Our target is a ribosome hibernation promoting factor from Gammaproteobacteria, and our binder is a helical minibinder of 80 residues.

Target sequence: MNINISGQNIEVTDALRELTMTKFEKITRHFDHITNVHVIFNAKKMEHTVEATLHVPGEEIFAKATEDDMYKALDEMINKLDRQVRKYKSKVTDHHRGEASHFGEASE

Starting design: SRRRKRAIKFVKNALYEAGNGIPSTPEGALMLLEFIAKKFGLDLDEEIRIIRKIAAKPEFTKEDRKEIIKIFKDVLKELQ

Predicted structure:
Amino acid sequence: MNINISGQNIEVTDALRELTMTKFEKITRHFDHITNVHVIFNAKKMEHTVEATLHVPGEEIFAKATEDDMYKALDEMINKLDRQVRKYKSKVTDHHRGEASHFGEASE
Amino acid sequence: SRRRKRAIKFVKNALYEAGNGIPSTPEGALMLLEFIAKKFGLDLDEEIRIIRKIAAKPEFTKEDRKEIIKIFKDVLKELQ
């Protein structure tokens, strides 16, 4: 998995970069079919925006969050992204297994 | 130790950034300090408690920001 991190109107610091890599473990811990990730940090006035595009089989998954703090924006973006990845997994699992029942959220 | 030296370098960078307004809020500072504690196996419970009290306030003052910066300074001093 390749994670590309860039900043617009902000220098992506070592602390912010390291935390970003660590927070993606929340997703990669339960889903490993991600080939590329593009993360963009944007600071404009008092608005801090983080967006990410995940490349997965058959589609791209996108999430974006804006907060009054870049660390808060990152955390919220990851939570949104994780929810979308779980939805993608459920869609793929139901299609692949037909009537697959719910065995629990941590089955991976 | 190498782990201690890496922690010192990381906290020095975090302190520099805090002086430049990143994190911008006490909640952001809390997230960063919790990450530092976990990454380097440090007992920062008291420092975290202080920032949580600041984050619970209705307003984030200049004095509160100075207190957060002092917390990062104290963490660095303890590591050195």

Every structure and outcome here comes from a computer prediction, and none from an experiment.

Let's see how the design sits. On the binder's first helix, F10 rests against target A15 and E18, and E17 hydrogen-bonds to target T13. In the following loop, I22 meets target I10, P23 meets target Y71, and S24 and T25 hydrogen-bond to target D69.

On the binder's second helix, E27 lies against target K72, while M31 and L32 both touch target Y71. Binder F35 covers target E18, L19 and T22, and binder K39 forms a salt bridge with that same E18. All mutations are in the binder, and each variant is built on the running best and compared with it.

## Variant 1: E17Q/M31F/F35L

With E17Q/M31F/F35L, predicted affinity decreases. The mutations disturb the hydrogen-bond partner of target T13, a flexible chain beside target Y71, and the ring over target L19. The variant cannot be placed reliably, and we cannot single out a cause.

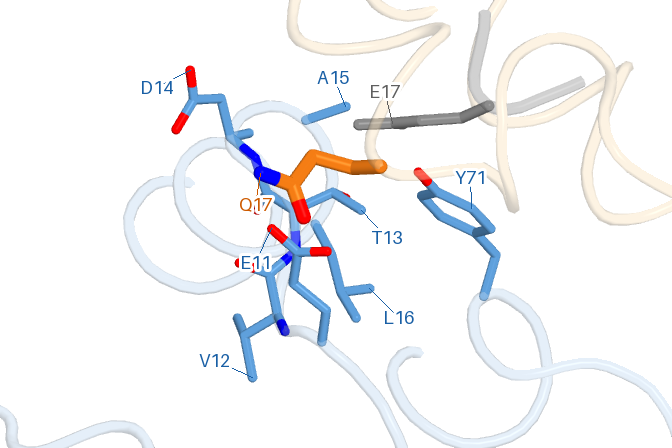
E17Q laid onto the earlier pose near target T13 and Y71, with the old side chain gray, the new one orange and target residues blue. The close-ups each come from a single predicted structure, whose polar contacts are dashed; some don't hold up in repeat predictions, and the text doesn't count them.

## Variant 2: P23D/F35M

Predicted affinity is lower for P23D/F35M. A charge replaces the proline that touches target Y71, and the second helix loses its phenylalanine. Either could spoil nonpolar contact, though the new binding mode is too uncertain to tell.

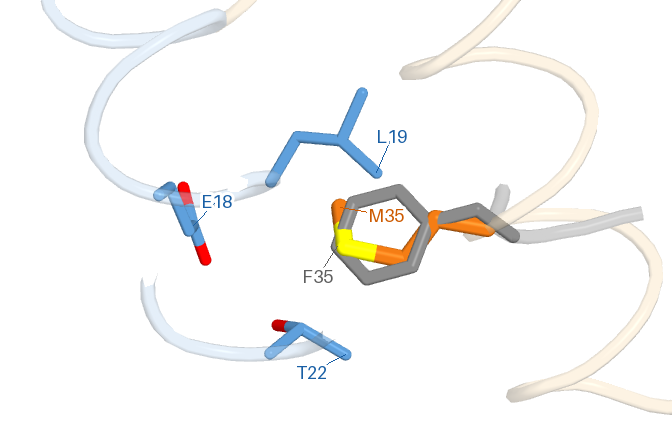
F35M with target E18, L19 and T22.

## Variant 3: S24G

Next is S24G, and predicted affinity decreases. The serine touches target D69 and makes a backbone hydrogen bond to it. Glycine yields no dependable placement, perhaps because it leaves the loop too flexible.

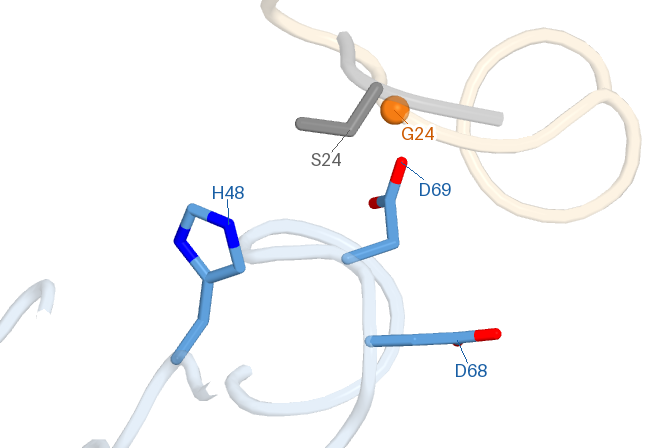
S24G with target H48, D68 and D69.

## Variant 4: F35M

For F35M alone, predicted affinity is lower, and the docking is uncertain. Methionine is still hydrophobic, so the patch at target E18, L19 and T22 may prefer a flat, rigid ring to a flexible chain.

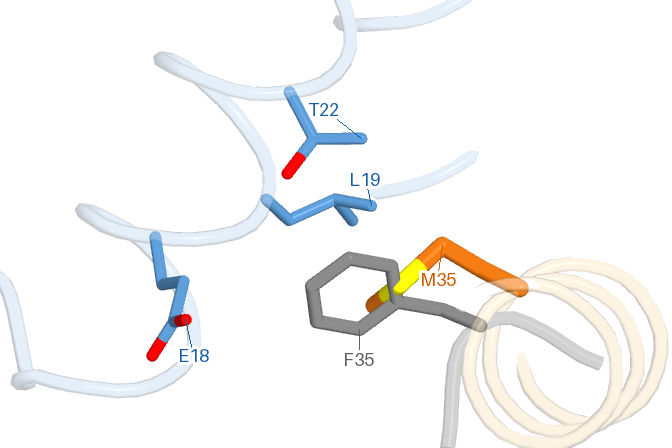
F35M beside target E18, L19 and T22.

## Variant 5: S24P

With S24P, predicted affinity increases. Proline still touches target D69, but the backbone hydrogen bond goes. Binder I22 also loses contact with target I10, and binder E17 no longer nestles against target T13. These losses don't explain the gain; one inference is that proline stiffens the loop in a useful shape. This becomes the running best.

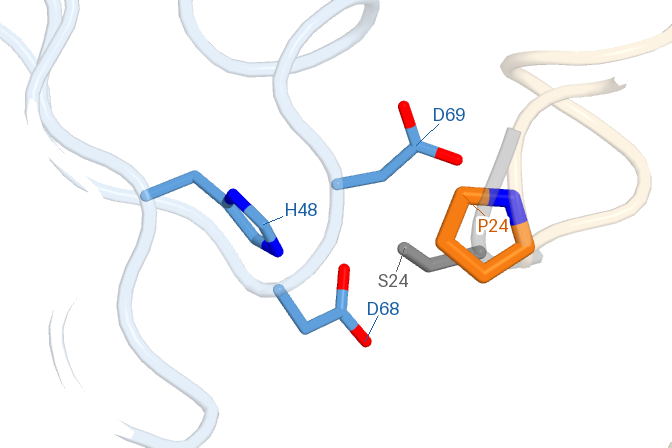
S24P with target H48, D68 and D69.

## Variant 6: E27S

Predicted affinity drops sharply with E27S. Glutamate lies along target K72, where its length and opposite charge both seem suitable. Serine offers neither, which may be why no trustworthy complex emerges.

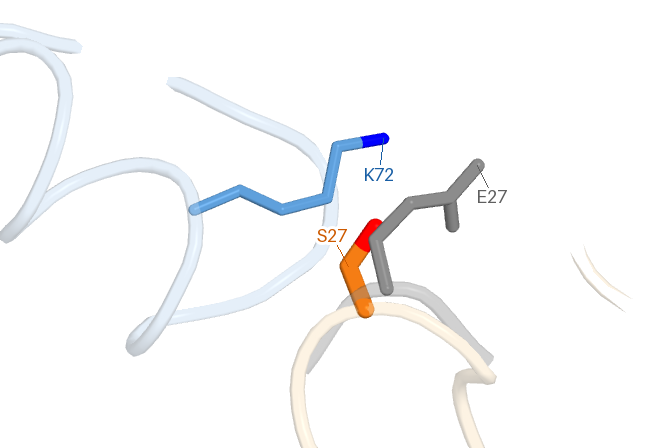
E27S laid onto the earlier pose beside target K72.

## Variant 7: P24I

P24I gives much lower predicted affinity. Isoleucine is nonpolar like the proline beside target D69, yet the binder's position becomes doubtful. Backbone shape probably matters more here than hydrophobic bulk.

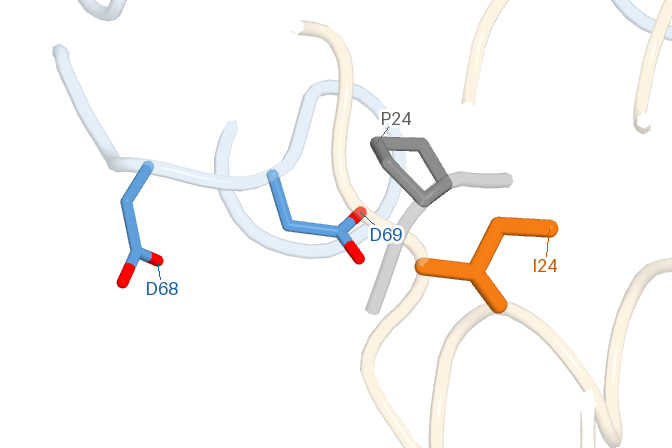
P24I with target D68 and D69.

## Variant 8: F35K

With F35K, predicted affinity decreases greatly. Lysine could in principle pair with target E18, but no convincing arrangement appears. Losing the ring and bringing a charge toward target L19 is a plausible cost.

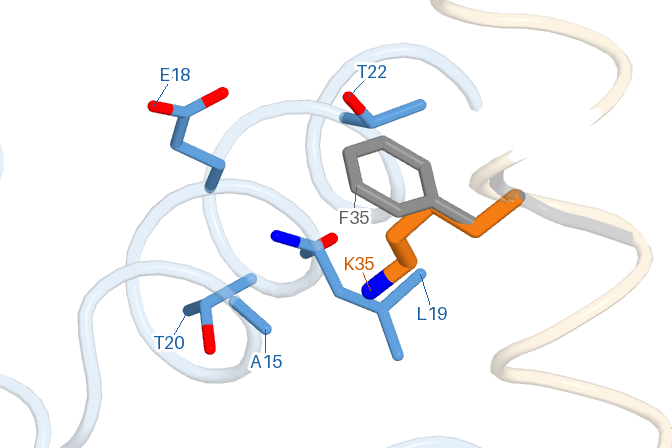
F35K laid onto the earlier pose near target E18, L19 and T22.

## Variant 9: F10R/P23F

Predicted affinity is far lower for F10R/P23F. Arginine brings charge to the contact with target A15, and phenylalanine adds bulk beside target Y71. The complex is poorly defined, and either mutation could be responsible.

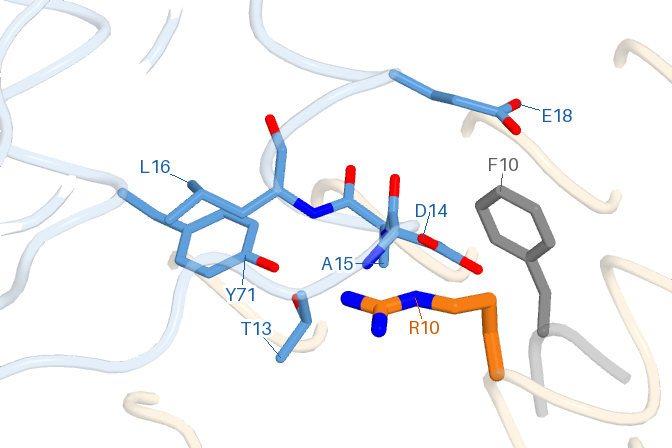
F10R laid onto the earlier pose near target D14, A15 and E18.

## Variant 10: P23S/M31I/F35M

For P23S/M31I/F35M, predicted affinity decreases. Two side chains that touch target Y71 change along with the ring at binder position 35, leaving the placement unclear. F35M is unfavorable alone in the starting design, so this says little about the others.

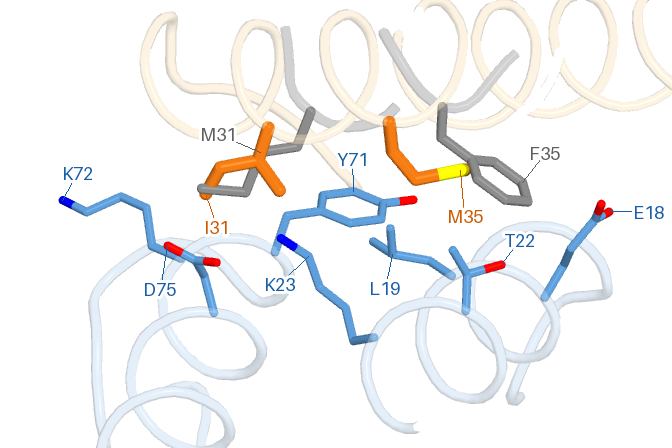
M31I and F35M with target L19, T22, Y71 and D75.

## Variant 11: N13S/L32Y

N13S/L32Y has lower predicted affinity. Binder N13 only grazes target D14, whereas binder L32 sits against target Y71. Tyrosine might crowd that spot, but with both mutations present and no reliable structure, this is a guess.

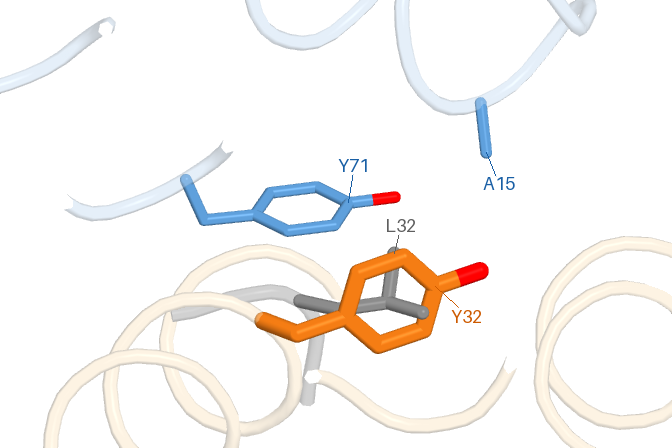
L32Y with target A15 and Y71.

## Variant 12: F10V/G28A/F35L

Predicted affinity falls steeply with F10V/G28A/F35L. Both rings facing the target helix around E18 shrink, while a methyl group appears where glycine skims target D69, Y71 and K72. The binder finds no clear seat, and the effects can't be separated.

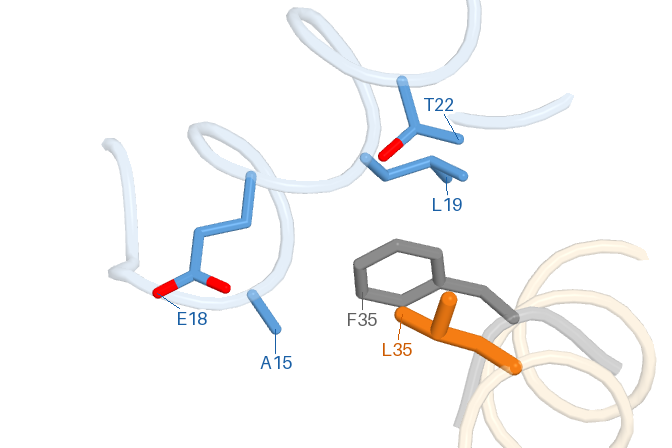
F35L laid onto the earlier pose near target E18, L19 and T22.

## Variant 13: K5R/F10L/T25S

With K5R/F10L/T25S, predicted affinity is lower, and the new contacts are uncertain. Binder K5 has no lasting target partner, and F10 meets target A15 and E18. Binder T25 hydrogen-bonds to target D69 and touches D68 and K72. Serine keeps the hydroxyl but drops a methyl group that may help this fit, though it isn't tested alone.

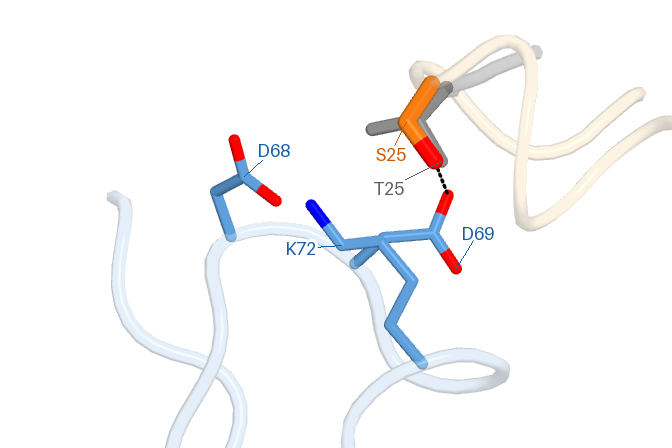
T25S with target D68, D69 and K72.

## Variant 14: G28N

Predicted affinity decreases with G28N. Glycine lies just off target D69, Y71 and K72, and asparagine gives no settled complex. There may simply be little room for a side chain.

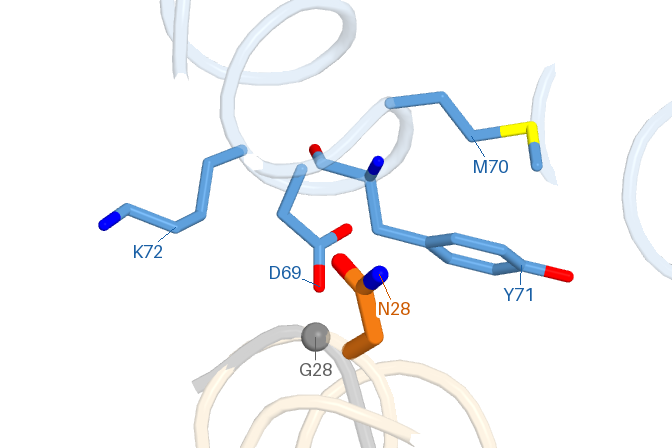
G28N laid onto the earlier pose near target D69, Y71 and K72.

## Variant 15: P24T/E27D

For P24T/E27D, predicted affinity is lower. Threonine removes the backbone constraint beside target D69, and aspartate keeps the charge near target K72 with less reach. Either might account for the ill-defined binding mode.

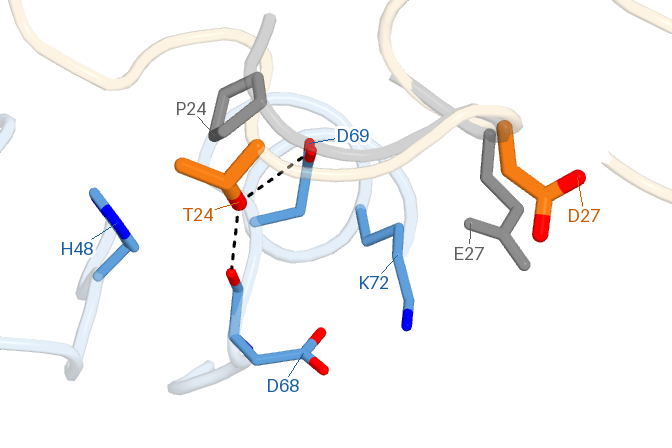
P24T and E27D with target D68, D69 and K72.

## Variant 16: F10L/N13D

With F10L/N13D, predicted affinity increases greatly. Leucine keeps the contacts with target A15 and E18 and adds D14. Where asparagine only brushed target D14, aspartate touches T13 and A15 and hydrogen-bonds to the backbone of D14 and A15. A carboxylate suits the exposed amides at the start of a helix, which may outweigh the like charge of nearby target D14.

Elsewhere, binder R6 gains a salt bridge with target E18, and binder Y16 a hydrogen bond with target E11. Binder P23 and P24 lose their contacts with target Y71 and D69. F10L also appears in variant 13, so it is no guarantee of a gain, and neither mutation is tested alone. Both carry forward in the new running best.

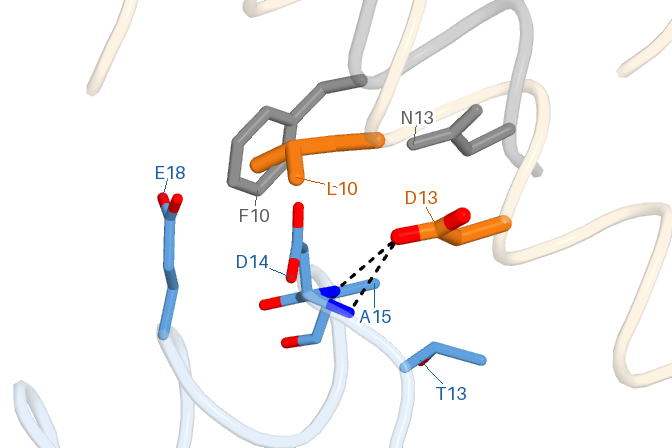
F10L and N13D with target T13, D14, A15 and E18.

## Variant 17: E17D/P23L/K70Q

Predicted affinity is higher with E17D/P23L/K70Q. Aspartate preserves the hydrogen bonds that glutamate now makes to target T13 and Y71. Leucine reaches target Y71, whereas proline had only glancing contact with target H48 and D69. Binder position 70 has no stable target contact before or after.

Binder I22 gains side-chain contact and a backbone-to-backbone hydrogen bond with target M70, and binder P24 returns to target D69, while binder M31 leaves target K72. A better-seated loop could explain the gain, though no single mutation can claim it. All three join the running best.

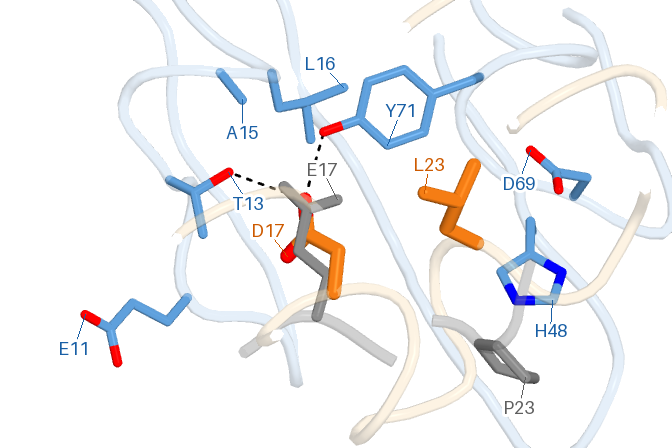
E17D and P23L with target T13, H48, D69 and Y71.

## Variant 18: R6A/M31I/F35H

Predicted affinity is about the same for R6A/M31I/F35H. Alanine gives up the salt bridges to target D14 and E18. Isoleucine keeps target D75 and picks up K72, but loses L19, K23 and Y71. Histidine still covers target L19 and T22, consistent with a ring suiting this spot, though it loses E18.

New contacts from binder K9 to target D14 and from binder K39 to target E18 may compensate. The running best stays as it is.

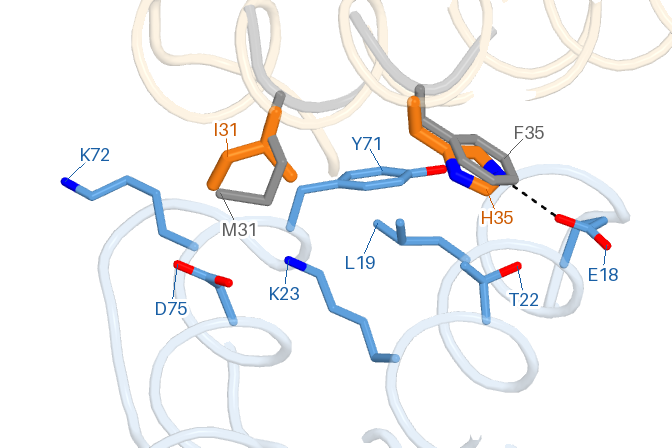
M31I and F35H with target L19, T22, K72 and D75.

## Variant 19: E27D/G28N

With E27D/G28N, predicted affinity is much lower, and the placement becomes unreliable. The acid beside target K72 shortens while its neighbor gains a side chain. G28N is unfavorable alone in variant 14, so the share due to E27D is unknown.

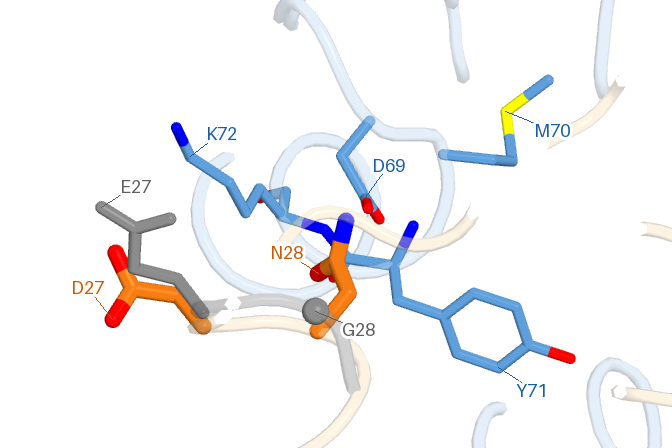
G28N and E27D laid onto the earlier pose near target D69, Y71 and K72.

## What this target wants

The best design overall is variant 17, carrying F10L/N13D/E17D/P23L/S24P/K70Q. Its predicted affinity is far higher than the starting design's, and its interface is modelled with confidence.

Final design: SRRRKRAIKLVKDALYDAGNGILPTPEGALMLLEFIAKKFGLDLDEEIRIIRKIAAKPEFTKEDRKEIIQIFKDVLKELQ

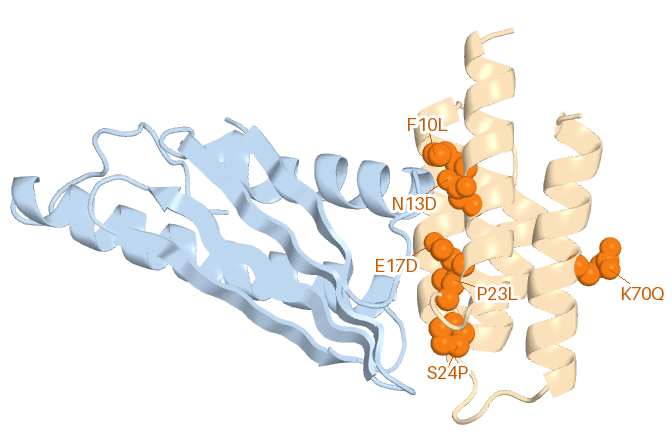
The whole final complex, with the target pale blue, the binder pale orange and side chains that differ from the start as orange spheres.

On the binder's first helix, the predictions favor L10 against target A15 together with D13 at the start of that target helix. An acid at binder position 17 links target T13 and Y71, and binder Y16 reaches target E11. Binder R6, K9 and K39 meet the charges of target D14 and E18, although R6 appears replaceable in at least one combination.

In the binder's loop, they favor nonpolar I22 and L23 against target M70 and Y71, proline at 24, and the hydrogen-bonding T25 at target D69. On the second helix, they favor a long acid at 27 beside target K72, glycine at 28, and hydrophobic M31 and L32 around target Y71. Position 35 seems to need a ring over target L19 and T22, with phenylalanine retained and histidine tolerated alongside other mutations.

The clearest things to avoid in the binder come from single mutations: glycine or isoleucine at 24, serine at 27, asparagine at 28, and methionine or lysine at 35. Each lowers predicted affinity.